# Shaping a minibinder for a lamprey Alba-like protein

The target is a DNA/RNA-binding protein Alba-like domain-containing protein from the sea lamprey, Petromyzon marinus. Its site combines strands, a helical face and nearby loops.

Target sequence: MEFYERTRVEQLPTGLPFPWLPPDVPVVHVAEGSQERSVVTRVLRLLSDGDARHVLLSGAGRAGGRAVSCSDAVLRRAPGAPLRRAASAGTRVTAETWEPRARGCGLDTLVVRRSAHTLTVLLTKTRLNFIPCTHQGPCQPTPLANSPTHPVYLCPLRRSTRE

Starting 83-residue binder: SNSGKEEIEVYIFIGKGDGYNPEVLYLLFKVALLELAESSKEMPKLMDLLEEFSEELAKAKSEEAMKKVLEKYVKKAEKILNQ

A model of the two together, with the target as the first chain:
Amino acid sequence: MEFYERTRVEQLPTGLPFPWLPPDVPVVHVAEGSQERSVVTRVLRLLSDGDARHVLLSGAGRAGGRAVSCSDAVLRRAPGAPLRRAASAGTRVTAETWEPRARGCGLDTLVVRRSAHTLTVLLTKTRLNFIPCTHQGPCQPTPLANSPTHPVYLCPLRRSTRE
Amino acid sequence: SNSGKEEIEVYIFIGKGDGYNPEVLYLLFKVALLELAESSKEMPKLMDLLEEFSEELAKAKSEEAMKKVLEKYVKKAEKILNQ
């Protein structure tokens, strides 16, 4: 990239990690360098002061593990009603526009698409009857059997409680 | 009572088209176990299981192999969780 300069970065649209949630659910973005205490404080404020019923923690690449750790810390510190947790994995695609640094050098504008896996952790006050853990947002088969859509592989993990 | 069961289910959904990422699959399984765990007695066994799962995922060479590893470890996890 010595002869190029990145002039534009666009995040392409992706599916929703939990499409059954309201569209205005707050999202806390977690970077690899985010401080756990800062993330936890922000999430707790949204749940208590902001009266949110749901909060999403979103981390790309290596930040996915940090999102899980932060969610664990929130659960340990949250007062009051118990929270439920779910996770969704997806792919974030960005388009980077690279333009030549020197005019008239014969080089063309480049558009590079980069993809990264993402992990989104849901914390919710709502009791969940199931916990979806998905790879790349809901990728559901269509009712039309001859569609080229991808089948969704379901692997249920169950716990019985007797109370 | 309904057979003495209230079940919490985790559904692991794997979409075709992006290839498997073992780190993501590990994290999804870890979240599922943490949400279903109810006691400190289970936690050491579940952490050992997660380590084994990570090792087996590293050996898997295809999407189908990773699905089989996941299915194997889900069954093992259910035994621990429902003792």

Nothing here is measured: structures and binding effects alike are computed predictions. Each trial edits the binder and is compared with the best design so far, called the reference.

## 1. What do F29L, E42L and K67R do?

Binder F29 grazes target L157, E42 forms a salt bridge with target R159, and K67 rests against target Y153. Predicted affinity is lower. No reliable pose emerges, though losing the E42 charge pair may contribute.

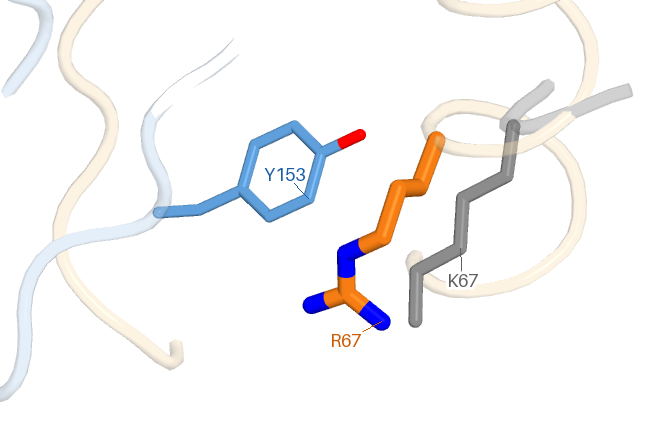
K67R near target Y153, with the old side chain gray, the new one orange and the target blue. In every panel, a dashed line is a polar contact in that particular model; some don't hold up in repeat predictions, and the text doesn't count them.

## 2. How do I8L, E35D and E78R fare?

Binder I8 pairs its backbone with target R159, E35 forms a salt bridge with target R85, and E78 contacts target L157 and R158. Predicted affinity falls, and the pose is uncertain. The shorter aspartate may struggle to reach R85, while the added arginine may repel R158.

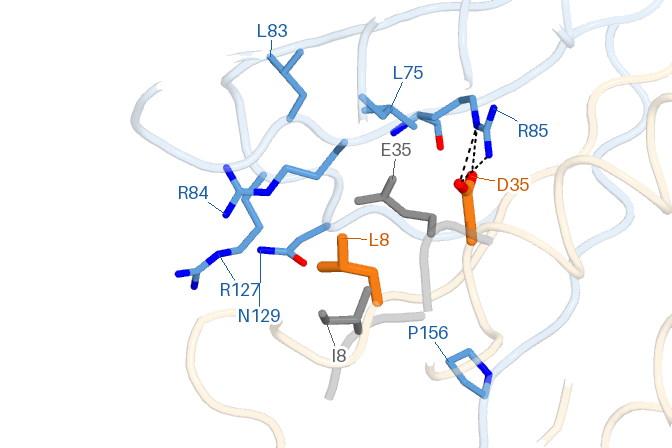
I8L and E35D, with target residues including R84, R85 and P156.

## 3. What follows from D18E, V24T and E78P?

Binder D18 hydrogen-bonds to target T91, V24 lies against target H117 and H135, and E78 contacts target L157 and R158. Predicted affinity is far higher, making this the reference.

The pose shifts: E18 hydrogen-bonds to target T91 and H117, T24 meets target A89, and P78 has no steady partner. Binder I12 and F13 gain packing against target L154 and Y153 respectively, while E6 and I8 lose backbone bonds. The new seating may fit better, but no single edit can be credited.

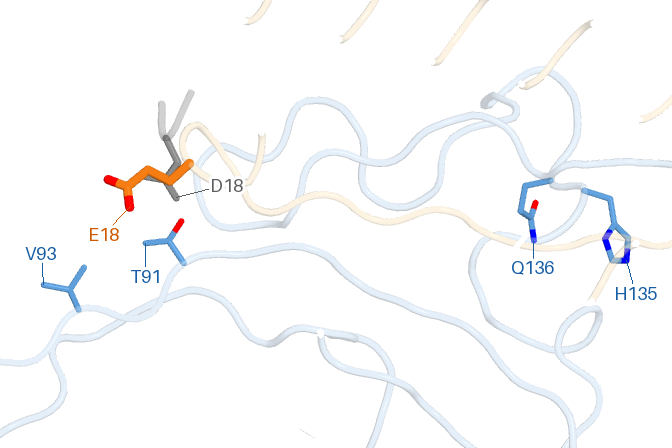
D18E near target T91, V93, H135 and Q136.

## 4. What about S3E and A37E?

Both lie in binder loops: S3 brushes target R162, and A37 has no lasting contact. Predicted affinity drops. E3 finds no partner and E37 only grazes target R159, so neither acid makes a salt bridge. The contacts do not explain the decline.

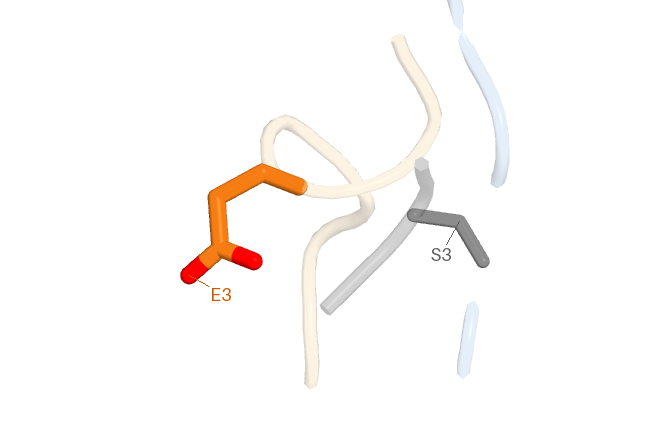
S3E, with the old binder laid onto the new pose and no target residue close enough to draw.

## 5. Where do I12L, K16L and F29E lead?

Binder I12 leans on target L154, K16 skims target P148 and H150, and F29 has no stable contact. Predicted affinity is far lower, with no dependable pose. A charge at hydrophobic position 29 may disturb the binder's first helix.

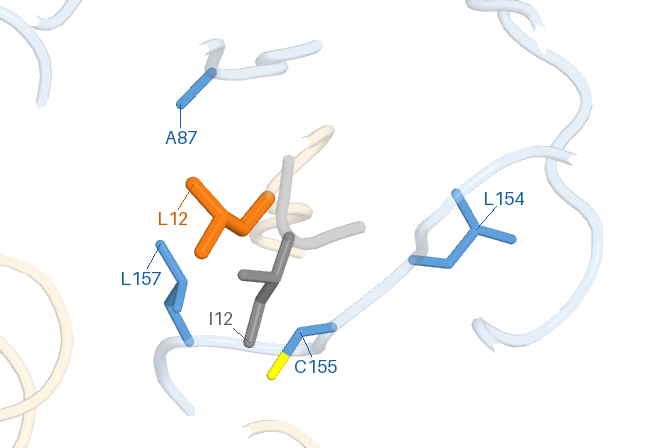
I12L beside target A87, L154, C155 and L157.

## 6. What comes of G15A, F29I and L70D?

Binder G15 pairs its backbone with target A89, F29 lacks a steady partner, and L70 lightly touches target L154. Predicted affinity falls sharply, and the binder cannot be placed with confidence. Aspartate may be costly in leucine's place, though the edits are not separated.

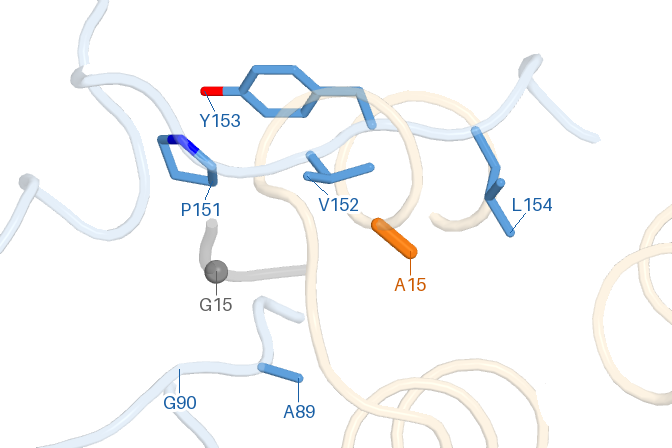
G15A, laid onto the earlier pose, near target A89, G90 and V152.

## 7. What do I12M, Y20W and F29L bring?

Binder I12 contacts target L154, Y20 brushes target H117 and V152, and F29 has no regular contact. Predicted affinity is higher, and the reference takes all three edits.

M12 pairs its backbone with target C155 and nestles against C155 and L157. Binder W20 meets target Y153, L29 grazes target L157, and binder E6 and I8 regain their backbone bonds. Flexible methionine may help the strands align. F29L also appeared in trial 1, so neither result can be assigned to it alone.

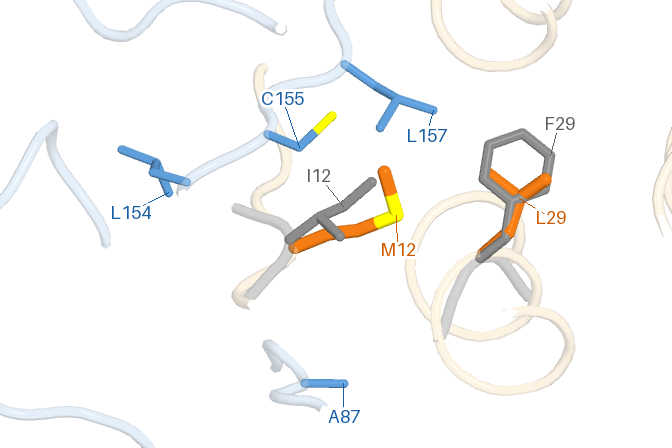
I12M and F29L near target A87, L154, C155 and L157.

## 8. How do K5E, V10I and K67R play out?

Binder V10 pairs its backbone with target L157, while K5 and K67 make no steady contact. The result is lower predicted affinity.

The pose moves: I10 meets target L154, and R67 remains unengaged. Binder E5 and E7 take over the backbone bonds to target T161 and R159 from E6 and I8. The strand appears to slip out of register, which may explain the loss.

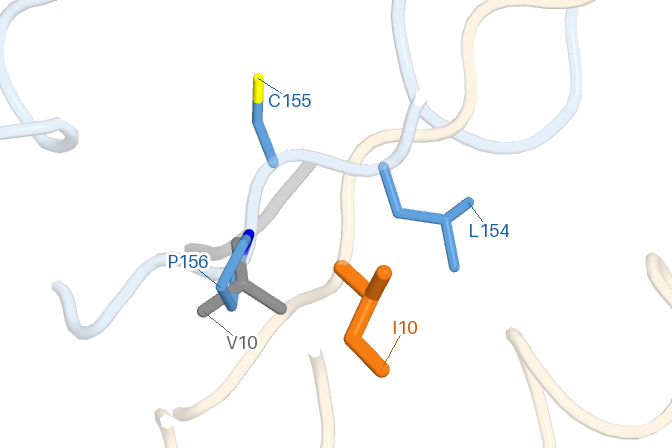
V10I near target L154, C155 and P156, with the old binder laid onto the new pose.

## 9. What happens with M12F, F13H and E38G?

Binder M12 contacts target C155 and L157, and E38 forms a salt bridge with target R159. Binder F13 sits among target F18, W20, S88, V152 and L154. Predicted affinity is lower.

In a shifted pose, F12 meets target L154, H13 pairs with target Y153, and G38 only brushes target R158. Polar histidine probably suits the hydrophobic cluster less well, and glycine cannot keep the salt bridge.

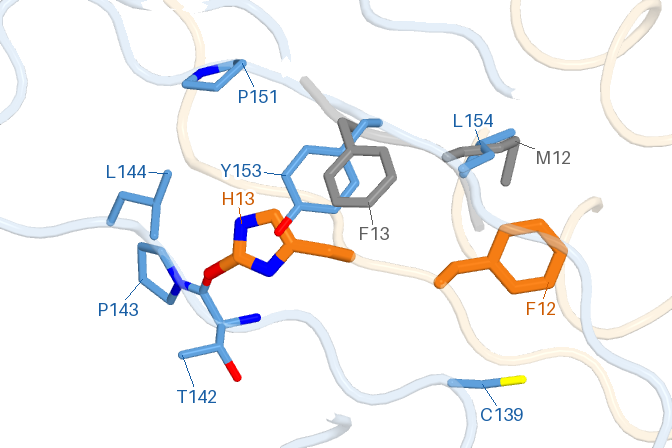
F13H and M12F near target L144, Y153 and L154, with the old binder laid onto the new pose.

## 10. What do M12F, N21E and T24L change?

Binder M12 lies along target C155 and L157, N21 touches target H117, and T24 touches target A89. Predicted affinity drops steeply.

E21 keeps its partner, and L24 adds target H117, T118 and L119. F12, however, moves to target P156 and loses the backbone pairing with C155. As in trial 9, the rigid ring may fit poorly there.

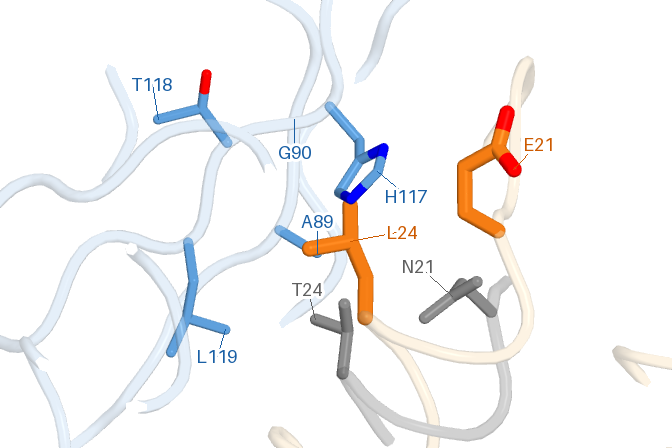
T24L and N21E near target A89, H117, T118 and L119.

## 11. How do Y11V, V31T and L36Q fare?

Binder Y11 rests on target F130, L154 and P156; V31 on target V68, R85 and A87; and L36 on target L157 and R159. Predicted affinity is much lower, and no trustworthy pose results. Shrinking one side chain and making two polar likely weakens hydrophobic packing.

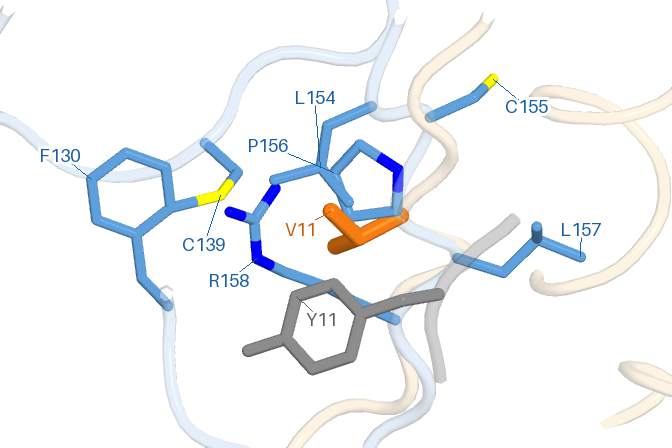
Y11V, laid onto the earlier pose, near target F130, L154 and P156.

## 12. What about I8Y, L28Q and E38F?

Binder I8 contacts target R159 and T161, L28 fits against target A87, S88 and L119, and E38 pairs with target R159. Predicted affinity is far lower, leaving the pose unresolved. Glutamine may be too polar for its patch, and phenylalanine cannot form a salt bridge.

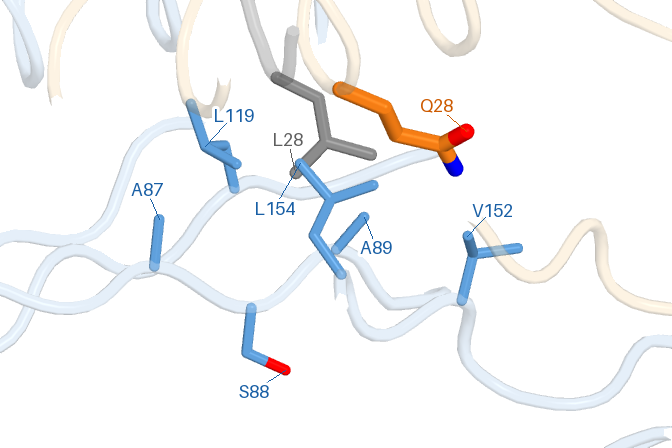
L28Q near target A87, S88 and L119.

## 13. What follows from M12L, F13R and V74G?

Binder M12 and V74 both touch target L157, while F13 occupies the cluster around target F18 and W20. Predicted affinity declines sharply, without a credible pose. Arginine would bring charge into that cluster, and glycine could loosen the binder's third helix.

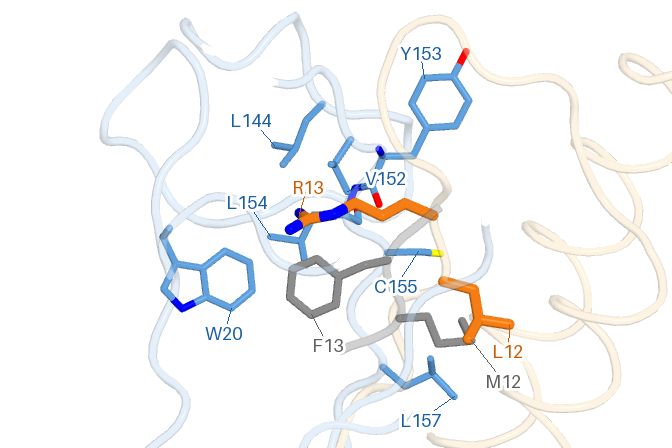
F13R and M12L, laid onto the earlier pose, near target W20, L154 and L157.

## 14. Where do L36M, L70V and V74I lead?

Binder L36 contacts target L157 and R159, L70 grazes target C155, and V74 meets target L157. Predicted affinity is far lower. M36 adds target R158 and I74 adds target C155, while V70 loses touch and binder I14 leaves target A89. These modest changes do not explain so large a loss.

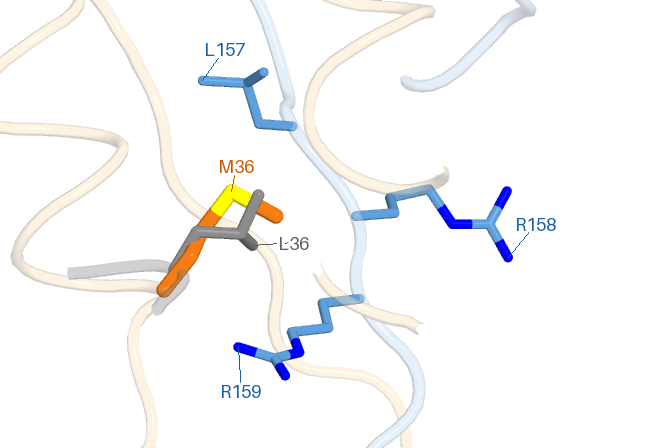
L36M beside target L157, R158 and R159.

## 15. What comes of A32S and E63R?

Binder A32 sits against target L157, and E63 has no steady partner. Predicted affinity is much lower. S32 hardly reaches L157, and R63 stays unengaged. Binder K16 trades target P151 for H150 and V152, and F13 loses target V152. A hydroxyl may be unwelcome beside leucine, though the charge reversal could also matter.

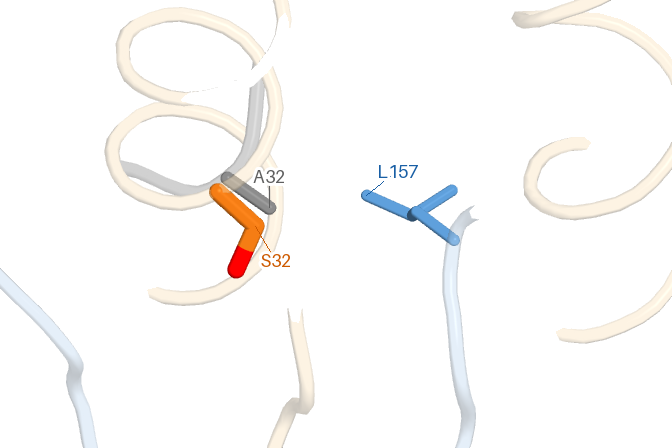
A32S beside target L157.

## 16. What do I8L, M12D and L81F do?

Binder I8 and L81 hydrogen-bond to target R159 through their backbones, and M12 pairs with target C155. Predicted affinity falls a long way. The pose shifts, all three new residues make only glancing contacts, and binder E6 and V10 lose backbone bonds. Aspartate, charged and poorly suited to strands, plausibly disrupts the pairing.

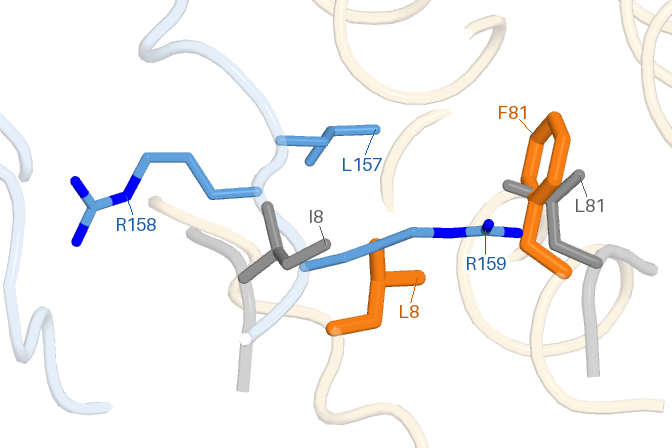
I8L and L81F near target L157, R158 and R159, with the old binder laid onto the new pose.

## 17. What happens with G15Q and E18D?

Binder G15 pairs its backbone with target A89, and E18 touches target G90. Predicted affinity is higher, and both edits are kept. Q15 retains the pairing and adds packing against target G15 and G90, while D18, the starting residue, meets target T91. Glutamine may fill space that glycine leaves empty, but its effect is not isolated.

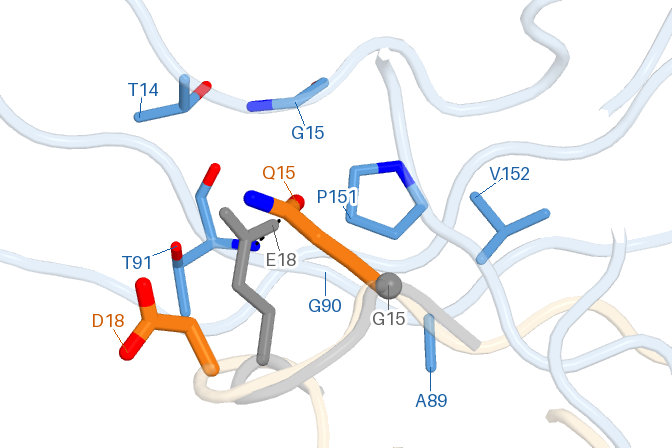
G15Q and E18D near target G15, A89, G90 and T91.

## What this target wants

The best design comes from trial 17 and carries I12M, G15Q, Y20W, T24 in place of valine, F29L and E78P. Its predicted affinity is far higher than the start's, and its interface is modelled with confidence.

Final binder: SNSGKEEIEVYMFIQKGDGWNPETLYLLLKVALLELAESSKEMPKLMDLLEEFSEELAKAKSEEAMKKVLEKYVKKAPKILNQ

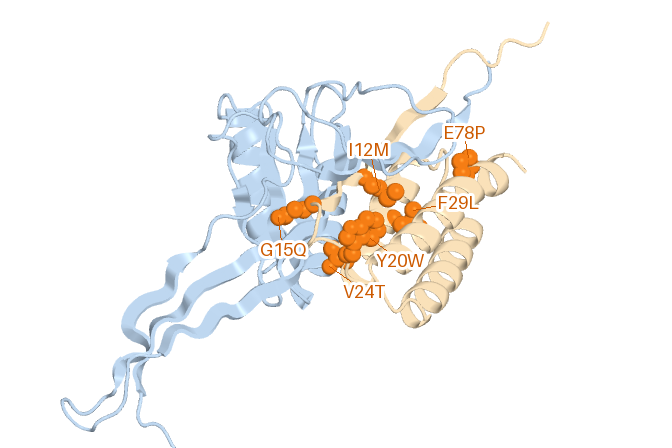
The final complex, with the target pale blue, the binder pale orange and side chains that differ from the start as orange spheres.

The predictions favor a binder strand that pairs in register with the target's Y153–T161 stretch and also bonds to target A87 and A89. Along it, they favor aromatic Y11 against target F130 and P156, flexible M12 against target C155 and L157, and F13 beside target F18 and W20.

On the binder's helices, hydrophobic L27, L28 and V31 cover the target surface formed by V68, A87 and L119, while L36 and V74 meet target L157. Acidic binder residues answer the target's arginines: E9 pairs with R158, E35 with R85, and E38 and E42 with R159.

The predictions disfavor polar or charged replacements at the hydrophobic contacts, phenylalanine at binder position 12, and loss of those salt bridges. Because edits always come in groups, these preferences remain inferences.